Reshaping a Minibinder Against a YpoC Family Protein

The starting design is a helical minibinder of 83 residues that lays its first, second and fourth helices against a YpoC family protein from Pallidibacillus. All structures and binding outcomes described here are computed estimates, and none has been measured.

Target sequence: MNYQMKNSDPLYHPLFFIDTEEPKDFFPDENVYYKSSDMKHRLYPWNTPDESVKDLISQWHDLNSIICHNFKQRQKDMIQRKMVKALSLFMKLLFWSNGSPVTLNNLKKDLGNLSIKPINIVDRLSFIMEKPSLYPSFLQLSELFVEQHKAYYRNKVMVAKKE

Starting binder sequence: QESFAVDILRVLLKSFDKNSEERVEILEFMLDDVEDDPEYPSVKKKFEKIISGDNGEIDFDDSKKLLVQILKIIFREVDKDSQ

The predicted pose of the binder on its target:
Amino acid sequence: MNYQMKNSDPLYHPLFFIDTEEPKDFFPDENVYYKSSDMKHRLYPWNTPDESVKDLISQWHDLNSIICHNFKQRQKDMIQRKMVKALSLFMKLLFWSNGSPVTLNNLKKDLGNLSIKPINIVDRLSFIMEKPSLYPSFLQLSELFVEQHKAYYRNKVMVAKKE
Amino acid sequence: QESFAVDILRVLLKSFDKNSEERVEILEFMLDDVEDDPEYPSVKKKFEKIISGDNGEIDFDDSKKLLVQILKIIFREVDKDSQ
Repeated sequence: MNYQMKNSDPLYHPLFFIDTEEPKDFFPDENVYYKSSDMKHRLYPWNTPDESVKDLISQWHDLNSIICHNFKQRQKDMIQRKMVKALSLFMKLLFWSNGSPVTLNNLKKDLGNLSIKPINIVDRLSFIMEKPSLYPSFLQLSELFVEQHKAYYRNKVMVAKKE
Repeated sequence: QESFAVDILRVLLKSFDKNSEERVEILEFMLDDVEDDPEYPSVKKKFEKIISGDNGEIDFDDSKKLLVQILKIIFREVDKDSQ
């Protein structure tokens, strides 16, 4: 029950259990969506991606500045916490760009199914998630945010032309 | 695999190529990343030689070799943890 329940929970990933926080603290909208059948008609952020993407990018810009400062001040504990938060923002950007809620418990397969994504996303994201406090991880995550933001708007332009 | 490692190096080198202050800063961040590795004393000593150059210039090639060496340590540790 215990071990298999974790694998069936769409929001289960060990990375998002940090200090007193859990996946529901990083993904509150998904938590409501997955836990309540009565809330299916609710308007979620992945249903309005234009607004949600702008907000996520704004939050990332603020967080990027903080993490950069944390590196200069050698605040390793703070770097790890902020990178976990940044990863949660990137997971939202990635899945919400595709009109889908975040899923974590079968990540490799679910990443493969996304149509709007950076090249080599599985390897790049796996590296960052394995060692989130490394400086190369921070730089790579920064690249992923730029790439996904551009990919979202490129896809939006392509869809508009077909209409 | 190989294109992923090349991509990380490419991104690091963008900042690394700008000026010597950023080169030193990047090397310091990455040294901190590997401070628990058995190779740390060796790479730390190489770093100290690079920044203490008495005019020996701070050689870009020596700095880049050190960056690549530290990055190899990082990839080896990530590979171990993923197995």

The binder's F4, I8, I74, F75 and V78 gather around target F127, while its V11, L12, I26, F29 and M30 cover a patch that includes target Y135, P136 and L139. Salt bridges border this largely hydrophobic center, among them binder D32 with target R74, D33 with target K76, and D81 with target K131. Each candidate makes one substitution in the working design, the best binder so far.

The first candidate carries L12->I in helix 1, where leucine rests on target Y135 and L139. The predicted binding verdict is favorable, and this becomes the working design. Isoleucine, which branches closer to the backbone, touches target P136 instead. Polar contacts shift too: binder D7 trades target R124 and Q140 for a hydrogen bond to N120, binder E28 pairs with target R74, and binder R10 loses target E143. The gain may reflect a resettling of the whole interface.

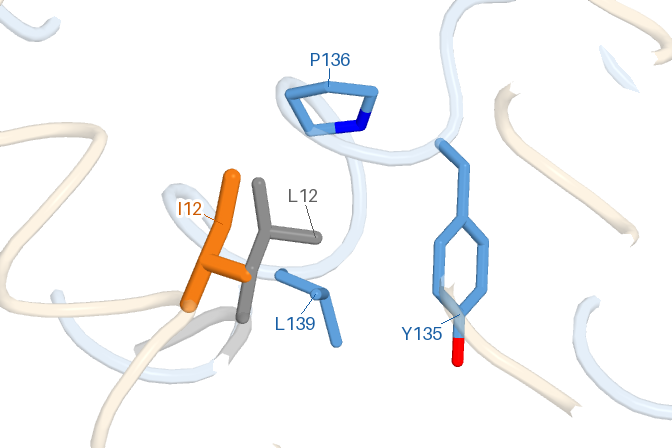
L12->I beside target Y135, P136 and L139, with the old side chain in gray, the new one in orange and target residues in blue. Here and below, any dashes link polar atoms that lie close in one sampled model; the description keeps to bonds found in a majority of the models.

In helix 4, I74->M replaces an isoleucine that now lies against target P136. The modelled association is disfavored relative to the working design, so isoleucine stays. Methionine reaches target L134 as well as P136, but binder M30 loses target Y135. A long, flexible chain may fit here less well than a compact, branched one.

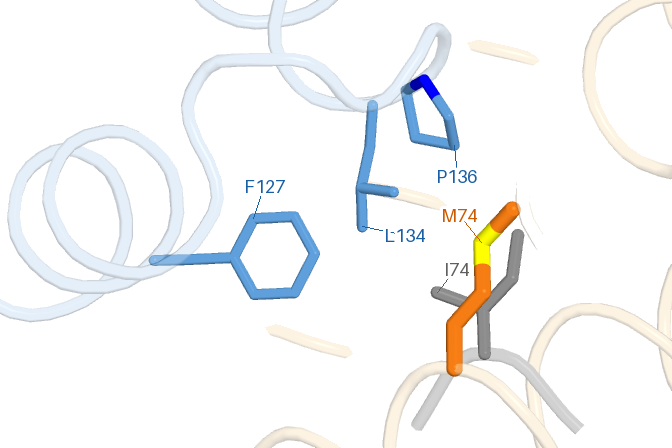
I74->M with target F127, L134 and P136.

K64->L changes a helix 4 lysine that has no lasting contact with the target. The expected outcome for binding is no change, and lysine is kept. Leucine also stays clear of the target, which probably explains why removing the charge matters little.

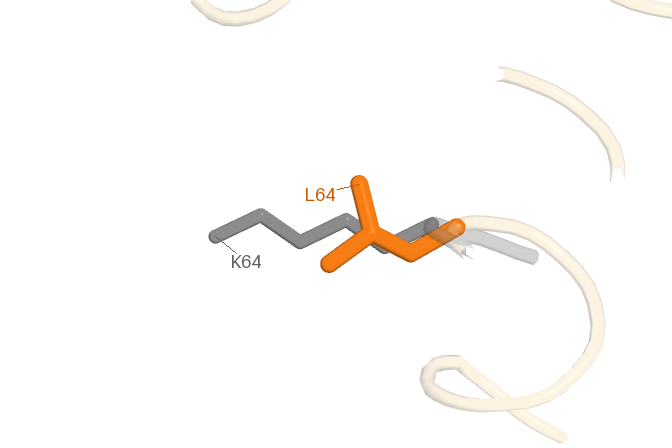
K64->L, with no target residue near enough to show.

Q69->E adds a negative charge on the same helix, at a glutamine that also lies outside the interface. This variant is predicted to bind about as tightly as the working design and is set aside. The glutamate finds no target partner, and new salt bridges from binder R10 to target E143 and E147 bring no evident benefit.

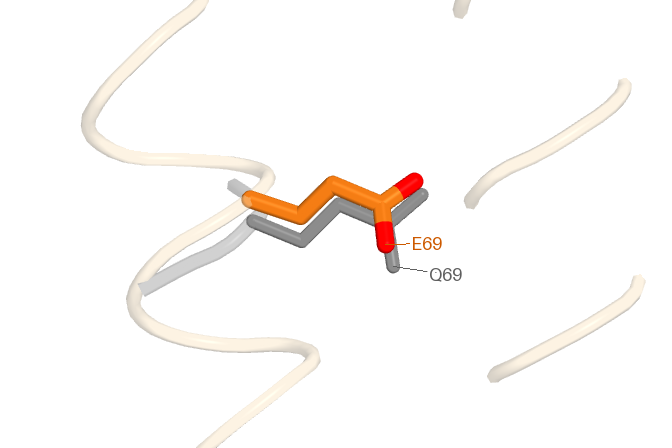
Q69->E, with no target residue in drawing range.

V11->Y enlarges a helix 1 valine nestled against target L139, Q140 and E143. Set against the working design, its computed binding is inferior, and valine remains. Tyrosine keeps L139 and E143 but not Q140, while binder D7 loses target N120 and binder M30 loses target P136. The ring is probably too bulky to sit here without disturbing other contacts.

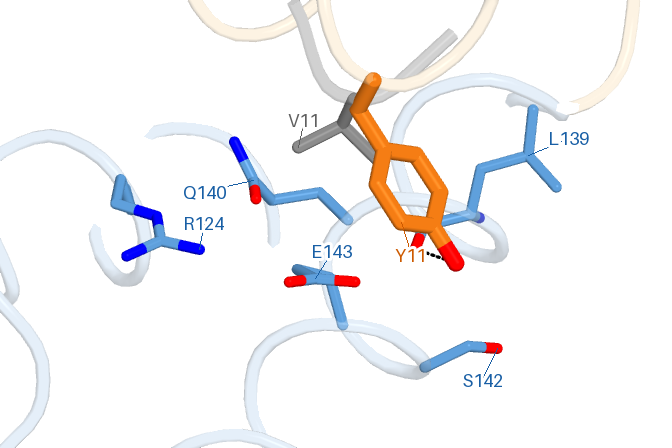
V11->Y among target R124, L139, Q140, S142 and E143.

I74->R puts a charged side chain in place of the binder isoleucine touching target P136. The predicted verdict is strongly unfavorable, and the substitution is dropped. No reliable bound arrangement emerges, so the new contacts cannot be read. A plausible cause is the cost of forcing a long, charged group against a hydrophobic surface.

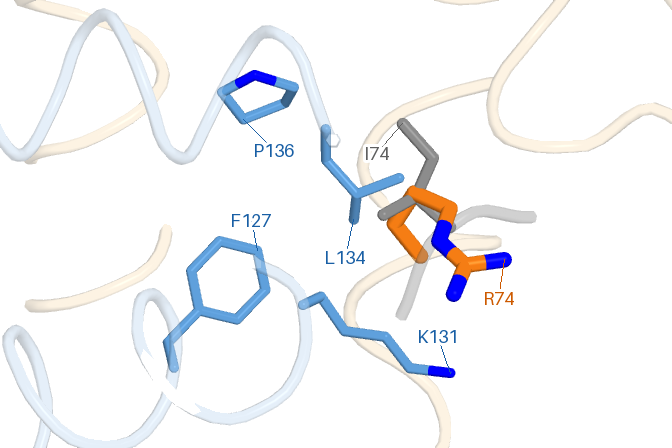
I74->R with target F127, K131, L134 and P136.

D81->E lengthens an acidic residue in the binder's tail, which leans on target K131 and forms a salt bridge with it. The modelled association is on par with the working design, which keeps aspartate. Glutamate preserves the bridge but lies near the like charge of target E130, so its extra reach seems to offer no net advantage.

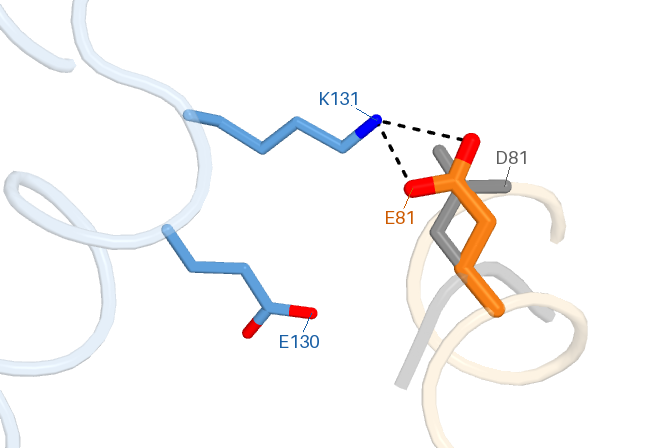
D81->E beside target E130 and K131.

R10->Y replaces a helix 1 arginine that has no steady target partner in the working design. Predicted binding is essentially unchanged, and arginine stays. Tyrosine finds no partner either. Binder S3 gains a hydrogen bond to target D123 while binder D81 sits less snugly against target K131, shifts that may offset each other.

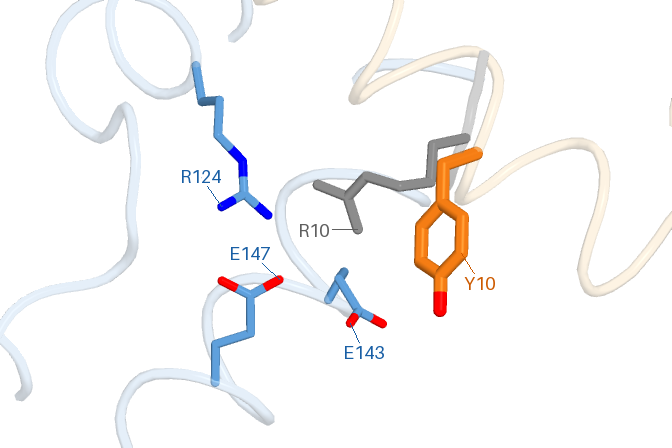
R10->Y with target R124, E143 and E147.

I74->Q exchanges the isoleucine on target P136 for a neutral, polar residue. This variant is expected to bind far less tightly than the working design and is discarded. Glutamine touches target L134 and P136, as methionine does, and binder D7 swaps its hydrogen bond to target N120 for a salt bridge to R124. The three replacements at this position suggest that losing isoleucine's shape is costly and that adding polarity is much more so.

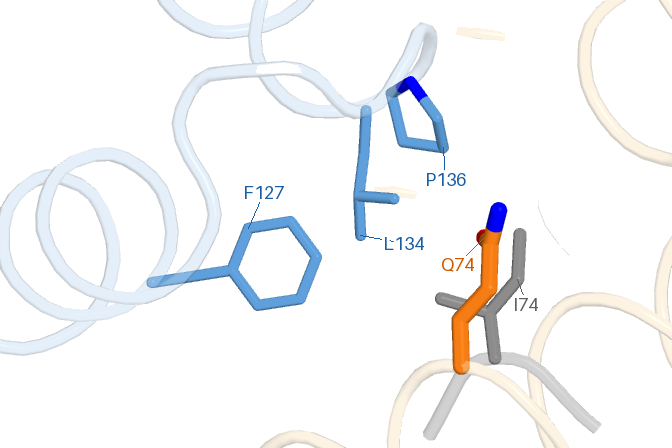
I74->Q with target F127, L134 and P136.

V78->G removes a helix 4 side chain that lies against target F127 and K131. Compared with the working design, its predicted binding is inferior, so valine is retained. Glycine holds neither contact, and binder D7, V11 and D81 each lose an interaction as well. Lost hydrophobic cover and glycine's tendency to loosen helices could both contribute.

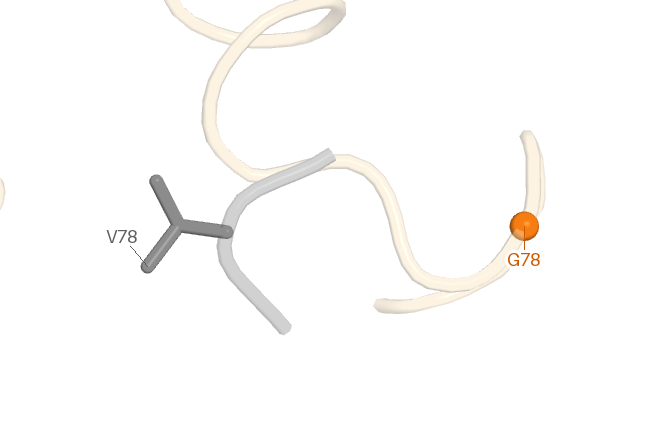
V78->G, with the old binder overlaid on the new pose and no target residue near enough to show.

Q1->E alters the binder's first residue, which has no stable hold on the target. The computed verdict is neutral, and glutamine stays. Glutamate only grazes target D123, probably too lightly to matter, and a new salt bridge from binder E35 to target K76 yields no clear gain.

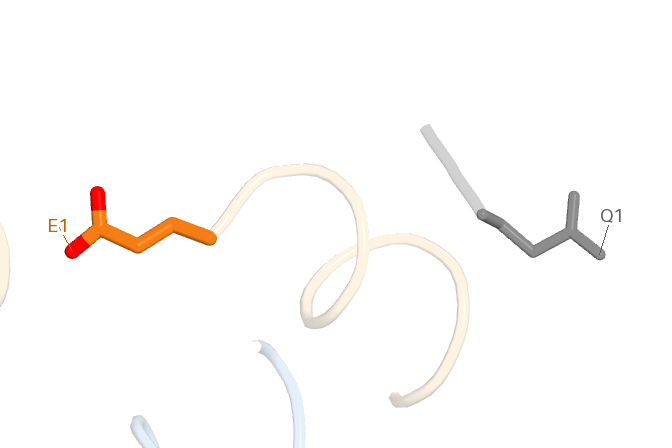
Q1->E, with the old binder overlaid on the new pose and no target residue in drawing range.

In helix 2, F29->N puts a small amide in place of a ring that contacts target F71, K72 and Y135. The modelled association is favored over the working design, and the substitution is carried forward. Asparagine still meets F71 and Y135, while binder E25 now lies against target K72. A smaller, polar residue may suit this charged border and leave room for its neighbor.

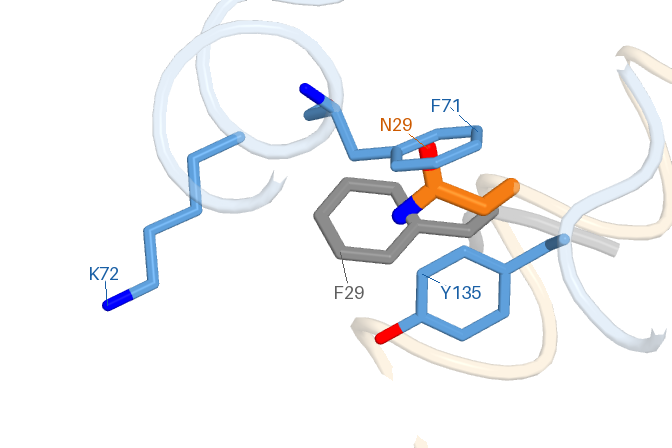
F29->N beside target F71, K72 and Y135.

One position along, M30->F replaces a methionine that covers target Y135 and P136. The predicted outcome is a large decline in binding, and methionine is kept. Phenylalanine adds target L139 to those contacts, but on helix 1, binder D7, I8 and V11 lose their packing against target R124, F127 and Q140, respectively. The rigid ring may act as a wedge, making a local contact at the expense of the wider fit.

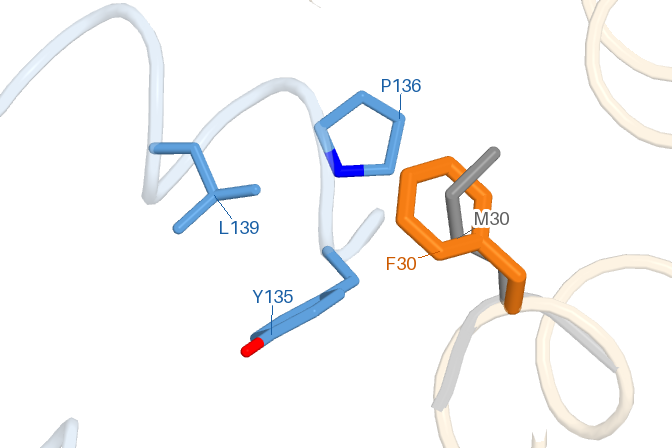
M30->F with target Y135, P136 and L139.

S82->K places a positive charge in the tail, where serine just brushes target E130. This variant is predicted to bind about as tightly as the working design and is not adopted. Lysine likewise only brushes E130 and forms no salt bridge, perhaps because the chain end is too mobile.

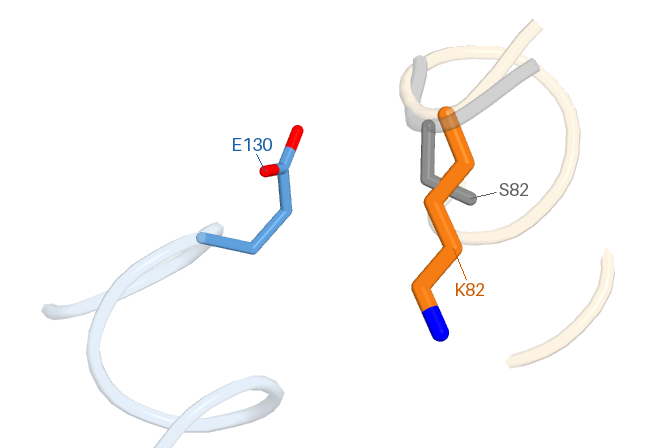
S82->K near target E130.

F75->V shrinks a helix 4 residue that rests on target F127. Set against the working design, its computed binding is indistinguishable, and phenylalanine remains. Valine makes no steady target contact, which suggests that the other binder residues around F127 cover it adequately.

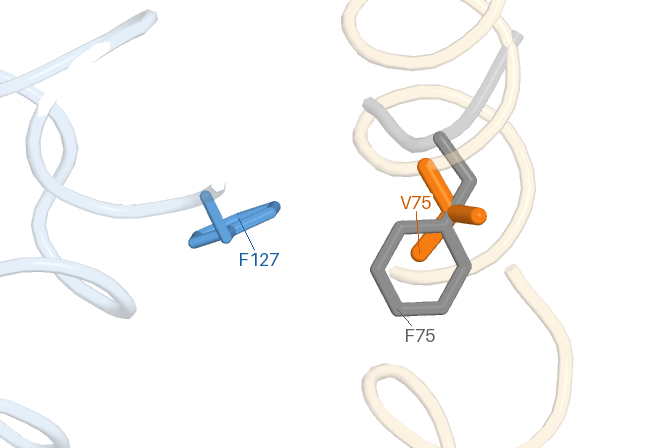
F75->V near target F127.

F4->I changes the helix 1 ring that lies across target D123, R124 and F127. The predicted verdict is favorable, and isoleucine enters the working design. It touches the same residues, while binder V78 eases away from target K131. The contacts do not explain the gain, though a smaller hydrophobic group may seat more comfortably.

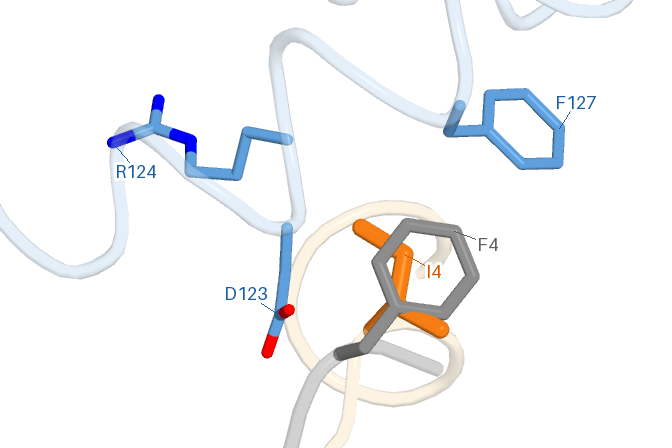
F4->I with target D123, R124 and F127.

F16->Y adds a hydroxyl to a helix 1 ring that makes no sustained target contact. The modelled association is disfavored relative to the working design, so phenylalanine stays. Tyrosine does not engage the target either, but binder I8 loses target Q140. The effect is presumably indirect, perhaps through the packing of the binder's own helices.

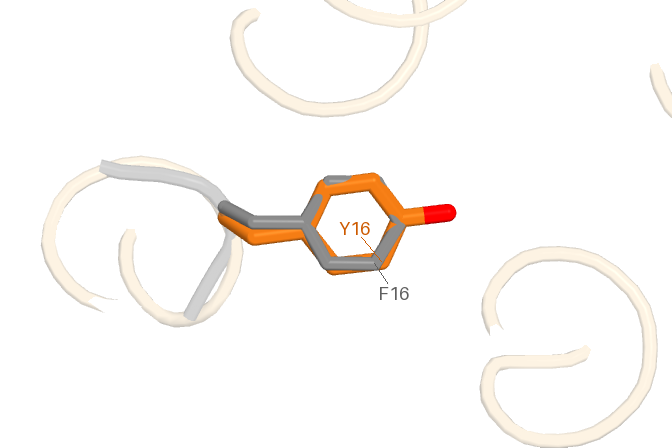
F16->Y, with no target residue near enough to show.

V78->I extends a valine that now only skims target F127, E130, K131 and L134. The expected outcome for binding is no change, and valine is kept. Isoleucine settles against F127 and K131, but binder D81 loses its own packing on target K131, so one contact may simply replace another.

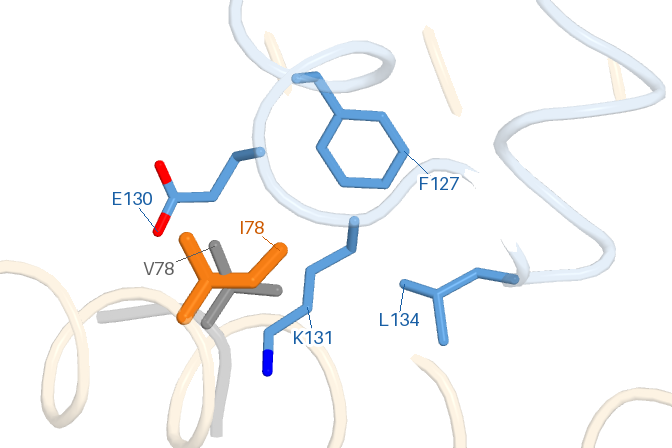
V78->I among target F127, E130, K131 and L134.

The best design overall combines L12->I, F29->N and F4->I. It is predicted to bind far better than the starting design, and its interface is modelled with confidence.

Final binder sequence: QESIAVDILRVILKSFDKNSEERVEILENMLDDVEDDPEYPSVKKKFEKIISGDNGEIDFDDSKKLLVQILKIIFREVDKDSQ

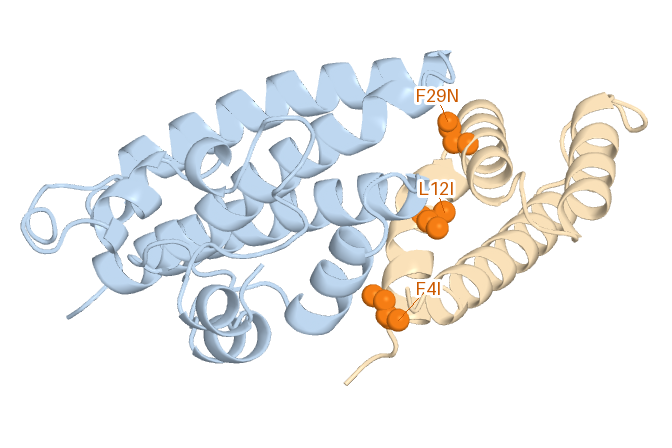
The final complex, with the target in pale blue, the binder in pale orange and the side chains that differ from the start as orange spheres.

Against this target, the predictions favor hydrophobic side chains of moderate size over F127 and the patch formed by Y135, P136 and L139. On the binder, that means isoleucine at 4, 12 and 74, valine at 11 and methionine at 30, supported by I8 and I26. Position 78 accepts valine or isoleucine, position 75 tolerates valine in place of its ring, and position 29 does better with asparagine than phenylalanine.

Around this center, the modelled binder pairs D32, D33 and D81 with target R74, K76 and K131, and K14 with target E143. Binder D7 hydrogen bonds to target N120, and D33 to the backbone of target Y135. Of these polar positions only 81 is varied, so their individual worth is uncertain.

The predictions disfavor polar or charged residues at binder position 74 and phenylalanine at 30 most strongly, followed by methionine at 74, tyrosine at 11 or 16, and glycine at 78. Charge changes at the chain ends or away from the interface make little difference. What they favor is a close hydrophobic fit in which no side chain displaces its neighbors from the target.